# Side-chain requirements for a minibinder against a NinB family protein

A surface that mixes aromatic rings with charged groups poses a double problem: a binder must cover the nonpolar area without stranding the neighbouring charges away from water. The target here, a NinB family protein from Pseudomonadota, presents such a surface along helical segments and an adjoining loop. All structures and binding effects described below are computed predictions, not measurements.

Target sequence: MTRRTFFLAHEQARRNVADFAQKAPDGWMVVFSEPRKKRAQEEKYHAMIAEIASQVEHIGRKWDADDMKRLLVDEFADEMRLAGTPLHHDGRVTVSFDGRRTVQLGIQTAEFYVKEAAQFIEFLYAFGAARDVVFSE

Starting minibinder, 78 residues: MSEESLTLSDVLSSLSPEEMRAYFRAVFALRKKLNPEEMKEFRKAFIEEFRRAGFKNAEEIEEFKERFLERVLRRKRR

Co-folded model of the target and the binder:
């Protein structure tokens, strides 16, 4: 057994976590985290991004879904950052090993919490509405 | 634990999907007319209004946005 996962959904689960922590082998690590996004949320915002990509131009051209995703995620992350509540895996920029180039590590939606994915979906609806995007639902 | 302050993320997570969408629509509309410092004021005022009274529906968020905008524009013209 190399990993044990509990969801803190009710009091018994909390007691089970406490009990396991008392009995866990020395040197084991404990991680508390928000739940990650659900598959349905991921499918939803990817469909919405594709619909935005097919209907919205940026700098006089259309962009494919992958590039539009990068643009939309960056816009969302900036809005959350400006509001003082950055995404838990906010985008990263670093430098190459020789220090002469910048390296964009990107923002990964795969790491969104459930609440972040929900917020992103509503952000996309609002973004699309401002640009007359038609979402299929 | 974290301090007792409310974050925007906490507020948005407490809203219905339609209310959350109304928040982002308000942001997009205001960014066309307001500078970054005024946008920071809006985000802060939104959190405070949520704490004070909450929002009943998306229309109340739109009304709050219009009241905020009118106040800022009046301040700048006078």
């Amino acid at each position: 057994m190399t990993r044990r996962t509990f969801f803190l959904a009710h009091e018994q689960a909390r007691r089970n976590v406490a009990d396991f922590a008392q009995k866990a082998p020395d040197g084991w690590m404990v991680v508390f985290s928000e739940p990650r996004k659900k598959r349905a949320q991921e499918e939803k915002y990817h469909a919405m991004i594709a619909e935005i990509a097919s209907q919205v131009e940026h700098i006089g051209r259309k962009w494919d879904a992958d590039d539009m995703k990068r643009l939309l995620v960056d816009e969302f992350a900036d809005e959350m950052r400006l509001a003082g509540t950055p995404l838990h895996h906010d985008g990263r920029v670093t430098v190459s090993f020789d220090g002469r180039r910048t390296v964009q590590l990107g923002i990964q939606t795969a790491e969104f919490y459930v609440k972040e994915a929900a917020q992103f979906i509503e952000f996309l609806y609002a973004f699309g509405a401002a640009r007359d995007v038609v979402f299929s639902e | 634990m974290s301090e007792e302050s409310l974050t925007l993320s906490d507020v948005l997570s407490s809203l219905s999907p339609e209310e959350m969408r109304a928040y982002f629509r308000a942001v997009f509309a205001l960014r066309k007319k307001l500078n970054p410092e005024e946008m920071k004021e809006f985000r802060k005022a939104f959190i405070e209004e949520f704490r004070r009274a909450g929002f009943k529906n998306a229309e109340e968020i739109e009304e709050f946005k219009e009241r905020f905008l009118e106040r800022v524009l009046r301040r700048k013209r006078r």

Each mutant is built on the running best and compared with it. Mutated positions belong to the binder, and their contact partners to the target. Mutations come in pairs, so their individual contributions can only be inferred.

## The N-terminal edge

The first mutant is T7N/L8P. In the starting design, binder Thr7 rests against target Thr85, and Leu8, in helix 1, against Ala83. Predicted affinity is sharply up, and the mutant becomes the running best. Neither new residue keeps a steady contact, but binder Leu12 now reaches Thr85 and binder Phe24 gains Phe76. The benefit may therefore be indirect, arising from how the binder settles on the target.

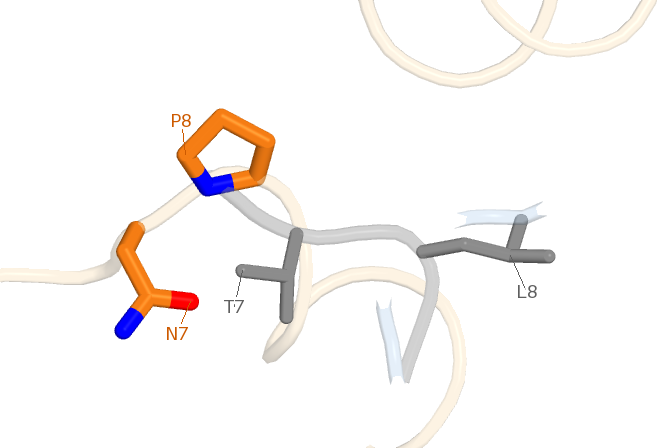
T7N/L8P, with the old binder laid onto the new pose, old side chains gray and new ones orange; target residues, blue elsewhere, are too distant to be drawn. These views use one predicted model apiece and draw its polar contacts as dashes; the description keeps to bonds found in a majority of the models.

## Helix 2 and its neighbouring helices

M20H/F24V alters helix 2, where Met20 lies against Gln119 and Glu122, and Phe24 against Phe76, Met80 and Phe123. Introduced into the binder, the pair severely compromises predicted affinity. The complex cannot be modelled with confidence, so the new contacts are unknown. Valine is plausibly too short to cover the nonpolar patch beneath the phenyl ring.

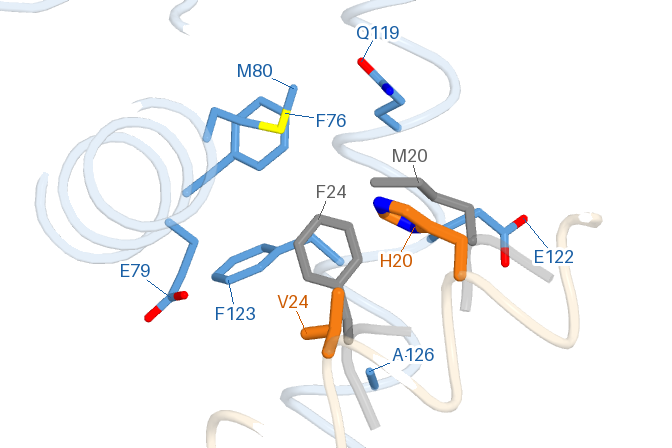
M20H/F24V with target Phe76, Met80, Gln119, Glu122 and Phe123.

V27F/R43N replaces Val27, which grazes Glu79, and Arg43 of helix 3, which forms a salt bridge with Glu79 and touches Leu82. In terms of predicted binding, the mutant is far inferior to the running best. Phe27 meets Glu79 and Leu82, while Asn43 touches Ala83 and hydrogen-bonds to the Leu82 backbone. These contacts probably cannot compensate for giving Glu79 a nonpolar neighbour while removing a countercharge.

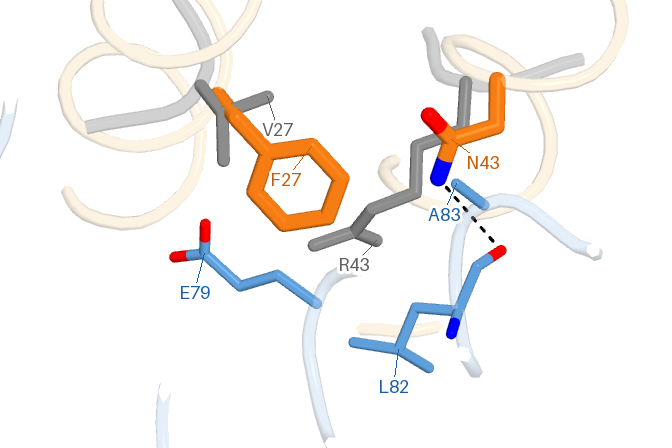
V27F/R43N with target Glu79, Leu82 and Ala83.

P17F/R31W places aromatic rings at Pro17, which contacts Glu122, and Arg31, which forms salt bridges with Glu75 and Glu79. The binder carrying them is predicted to underperform the running best by a wide margin. No reliable binding mode emerges. Tryptophan cannot supply the charge of arginine, and either ring may be hard to accommodate.

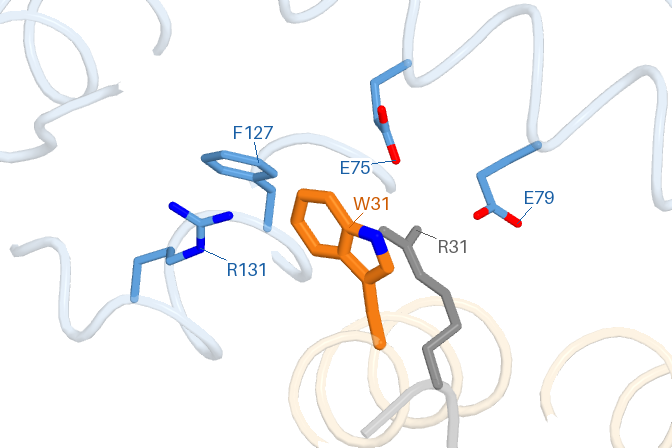
R31W with target Glu75, Glu79, Phe127 and Arg131.

F24W/R31H enlarges the ring facing Phe76, Met80 and Phe123 and replaces the arginine paired with Glu75 and Glu79. Computed affinity is steeply down. Trp24 retains the old partners and adds Glu79, whereas His31 offers only a hydrogen bond to Glu79. Loss of the salt bridges to a shorter, mostly neutral side chain is a likely cause, although the larger ring may contribute.

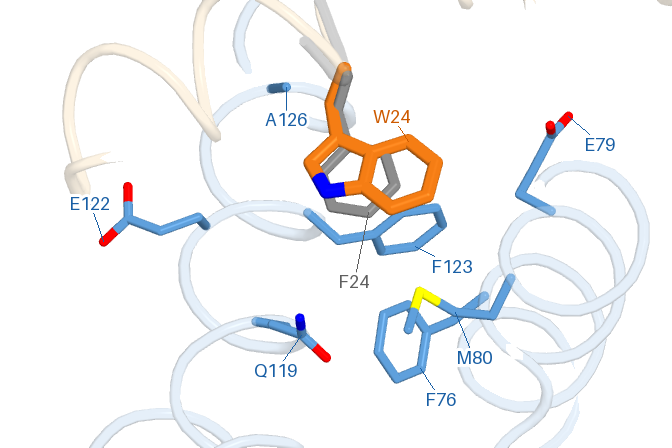
F24W with target Phe76, Glu79, Met80 and Phe123.

F28A/E70A truncates Phe28, which sits against Phe123, Ala126 and Phe127, and Glu70 of helix 4, which has no stable partner on the target. Together the mutations give a plainly reduced predicted affinity. Neither alanine engages the target, although binder Phe24 picks up Glu122. The lost aromatic packing at position 28 is the simplest explanation.

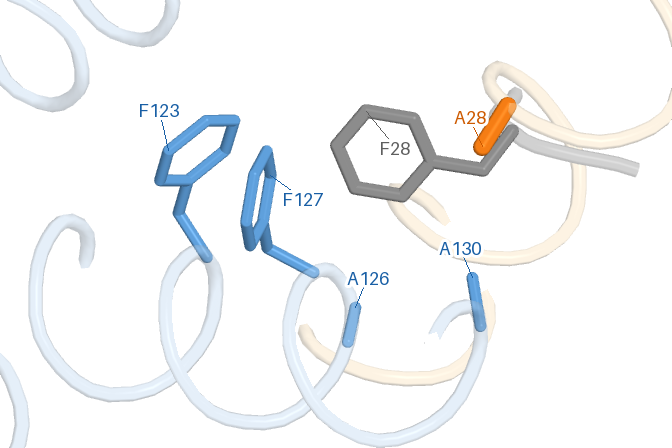
F28A with target Phe123, Ala126, Phe127 and Ala130.

E19M/M20T changes Glu19, which makes no lasting contact, and Met20, which adjoins Gln119 and Glu122. For binding the target, the mutant is expected to be superior to the running best, and both mutations are carried forward. Met19 remains unengaged, Thr20 keeps the same partners, and binder Phe24 loses Met80. The contacts do not explain the gain, though a small polar residue may suit the polar neighbours of position 20.

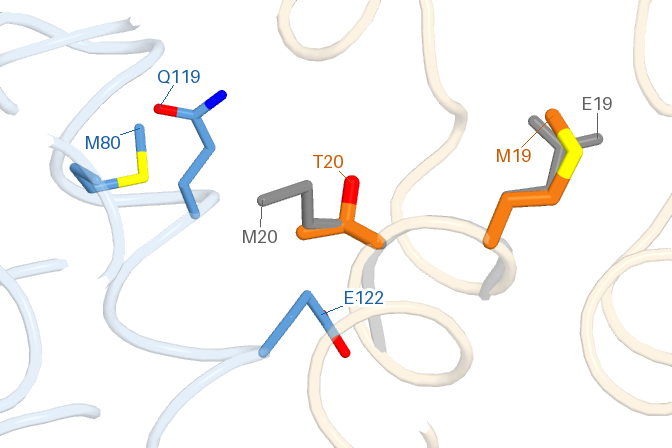
E19M/M20T with target Met80, Gln119 and Glu122.

F24I/F28L substitutes aliphatic chains for Phe24, now against Phe76 and Phe123, and Phe28, against Phe123, Ala126 and Phe127. This binder falls far short of the running best in modelled binding. Its placement on the target is uncertain. Hydrophobicity alone appears insufficient, perhaps because branched chains lack the reach and flat faces that fit the target's rings.

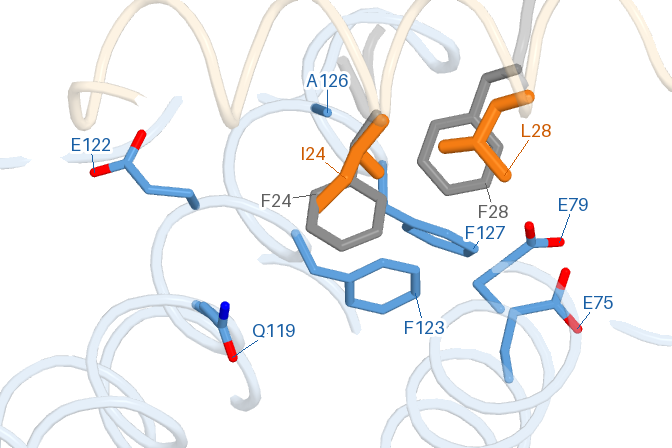
F24I/F28L with target Glu79, Phe123, Ala126 and Phe127.

## The rim and the aromatic centre

P8K/P17V removes Pro8, which brushes Thr85, and Pro17, which leans on Glu122. The affinity prediction drops sharply. Lys8 finds no steady partner, and Val17 still meets Glu122, but binder Thr20 loses that residue. With so little change in contacts, the prolines may matter chiefly by restricting the backbone near the starts of their helices.

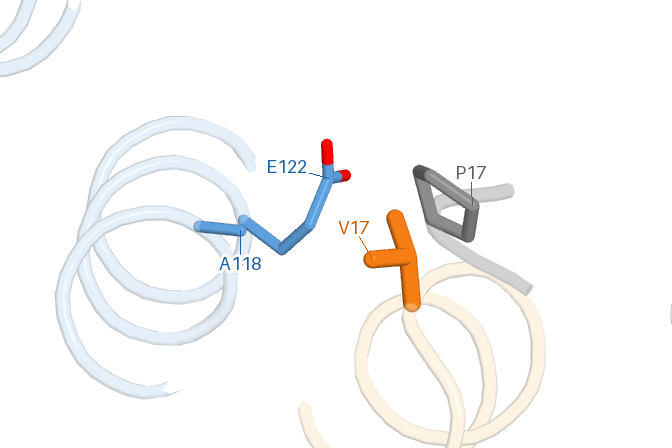
P17V with target Ala118 and Glu122.

L12P/R25K affects Leu12, which in the running best lies against Met80, and Arg25, which lies against Ala126. Once introduced, the pair greatly weakens computed affinity. Lys25 preserves its contact, while Pro12 only skims Met80, Thr85 and Gln119. Proline lacks a backbone amide hydrogen and may distort helix 1 here, besides offering less packing surface.

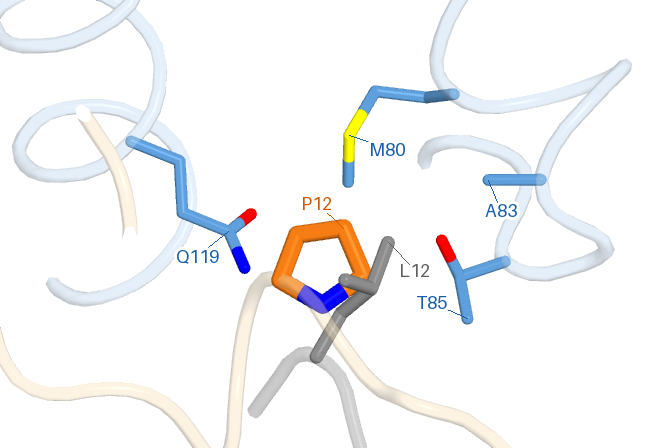
L12P with target Met80, Ala83, Thr85 and Gln119.

F24Y/K32Q adds a hydroxyl to the ring contacting Phe76 and Phe123 and neutralizes Lys32, which just reaches Ala130. In predicted binding, this makes the binder much inferior to the running best. The modelled arrangement is too uncertain to assign contacts. Burying a hydroxyl among nonpolar groups could be costly, as could losing a positive charge near an acidic surface.

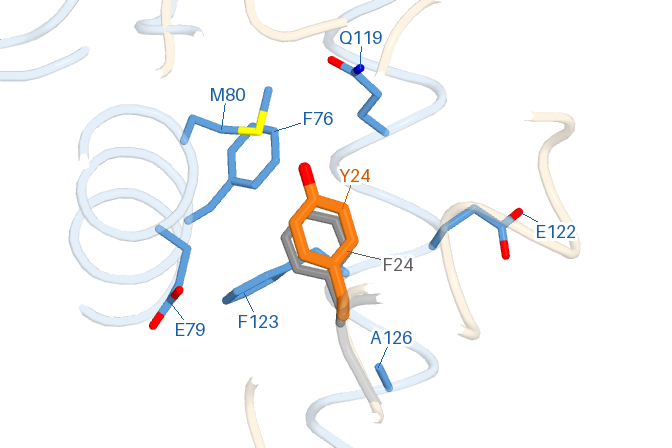
F24Y, laid onto the earlier design's pose, with target Phe76, Met80 and Phe123.

L12K/R21K puts lysines in place of Leu12, beside Met80, and Arg21, which forms a salt bridge with Glu122 and lies along Tyr125. The resulting binder is predicted to trail the running best badly. It adopts no dependable orientation. A charge probably suits Met80 poorly, and Lys21, although still cationic, lacks the broad guanidinium group of arginine.

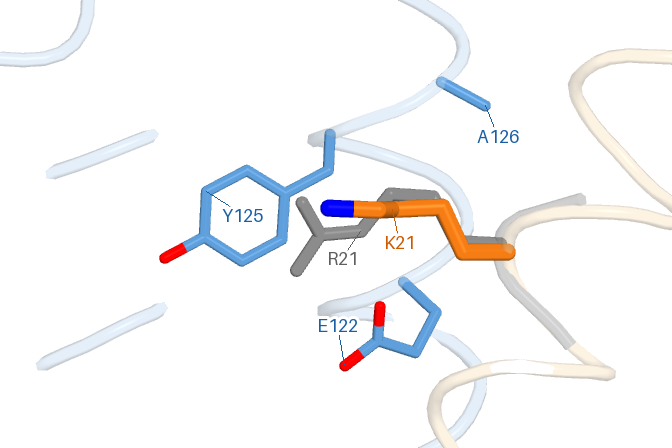
R21K with target Glu122, Tyr125 and Ala126.

S9D/R21F changes Ser9, in light contact with Gly84 and Thr85, and the same arginine at Glu122 and Tyr125. Predicted affinity is plainly down. Asp9 has no persistent contact, and Phe21 covers Glu122, Tyr125 and Ala126 without a salt bridge. The ring seems able to replace the packing of arginine but not its electrostatic contribution.

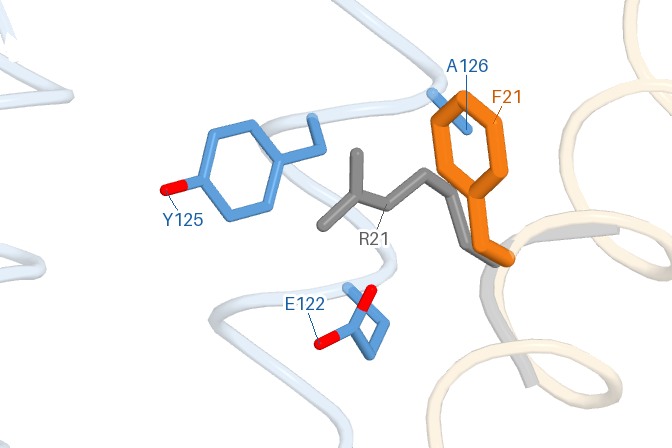
R21F with target Glu122, Tyr125 and Ala126.

R21H/F24D exchanges both Arg21, the partner of Glu122 and Tyr125, and Phe24, the partner of Phe76 and Phe123. In the binder, these mutations leave the expected affinity heavily compromised. No trustworthy complex is obtained. Aspartate would bring a negative charge into a nonpolar patch flanked by glutamates, while histidine would probably forfeit the salt bridge.

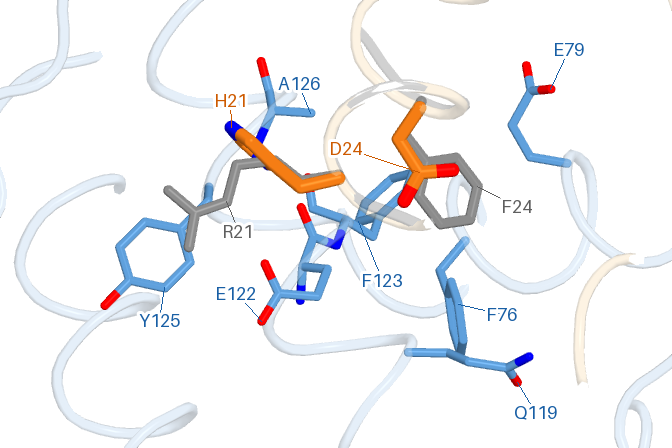
R21H/F24D, laid onto the earlier design's pose, with target Phe76, Glu122, Phe123 and Tyr125.

P17L/R31Q replaces the proline next to Glu122 and the arginine bridging Glu75 and Glu79. As a partner for the target, the mutant is computed to be far weaker than the running best. Leu17 touches Ala118 as well as Glu122, but Gln31 makes only marginal contact with Glu79. The added packing apparently cannot offset the lost salt bridges, the lost proline rigidity, or both.

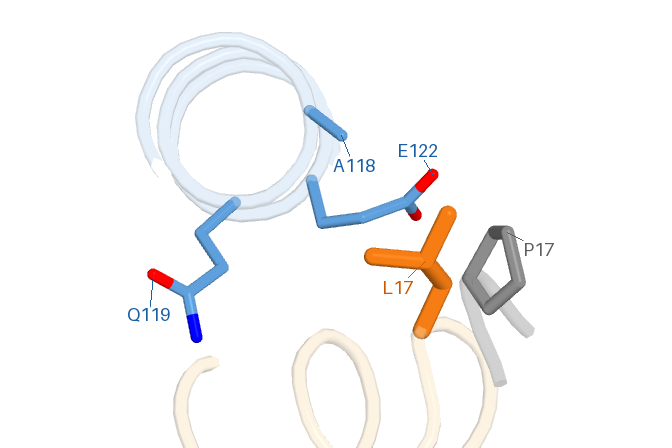
P17L with target Ala118, Gln119 and Glu122.

## Helix 1 and the adjoining nonpolar patch

L12F/S13D alters Leu12, against Met80, and Ser13, which lightly touches Lys115 and Gln119. The binder carrying this pair is predicted to outperform the running best, and takes its place. Phe12 rests on Ala83 and Thr85, Asp13 forms a salt bridge with Lys115, and binder Phe24 regains Met80. Both the new charge pair and the rearranged packing may contribute.

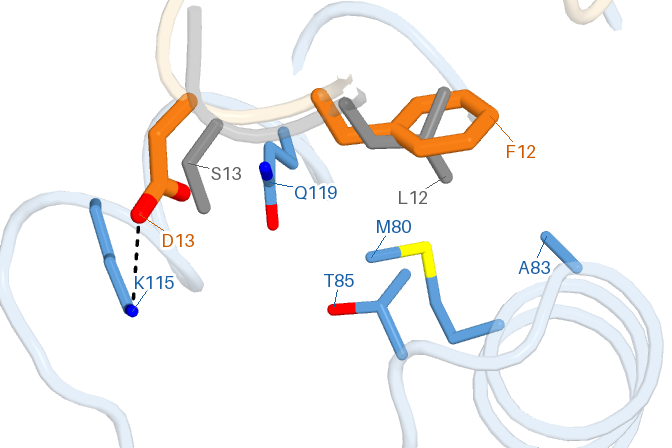
L12F/S13D with target Met80, Ala83, Thr85, Lys115 and Gln119.

F12Y/F24L modifies Phe12, on Ala83 and Thr85, and Phe24, on Phe76, Met80 and Phe123. Modelled affinity is far down, and the running best stands. Tyr12 has no steady contact, Leu24 retains only Phe123, and binder Arg21 loses Ala126. Leucine probably underfills the patch, and the tyrosine hydroxyl may disfavour the position that Phe12 occupies.

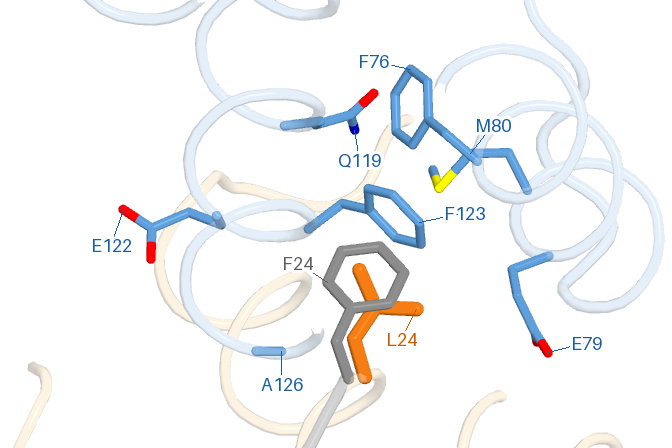
F24L with target Phe76, Met80 and Phe123.

## The assembled interface

The overall best design carries T7N/L8P/L12F/S13D/E19M/M20T. It is predicted to bind far better than the starting design, and its interface is modelled with confidence.

Final sequence: MSEESLNPSDVFDSLSPEMTRAYFRAVFALRKKLNPEEMKEFRKAFIEEFRRAGFKNAEEIEEFKERFLERVLRRKRR

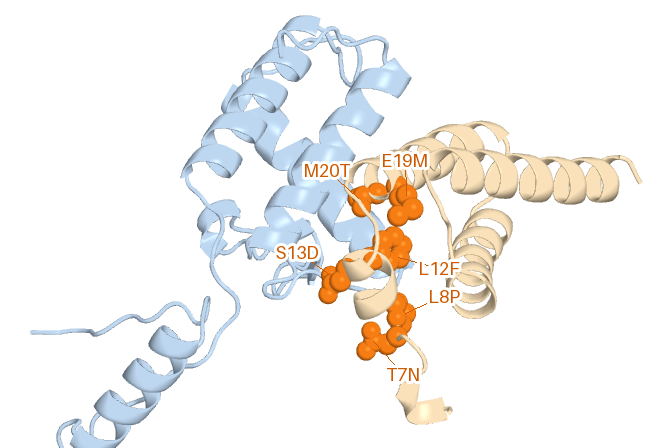
The whole final complex, with the target pale blue, the binder pale orange and side chains that differ from the start as orange spheres.

The predictions favor phenylalanine at binder positions 24 and 28, together covering target Phe76, Met80, Phe123, Ala126 and Phe127. Every mutant that replaces Phe24, whether with an aliphatic, acidic or larger aromatic residue, fares far worse, although each also carries a second mutation. Around this centre they favor arginines that reach the target's glutamates: Arg21 for Glu122, Arg31 for Glu75 and Glu79, and Arg43 for Glu79.

At the rim, the preferred binder combines Phe12 against Ala83 and Thr85, Asp13 opposite Lys115, and the small, polar Thr20 beside Gln119 and Glu122, with prolines at positions 8 and 17. The predictions argue against proline, lysine or tyrosine at position 12, against shrinking or adding polarity to the central rings, and against trading a salt bridge for additional packing.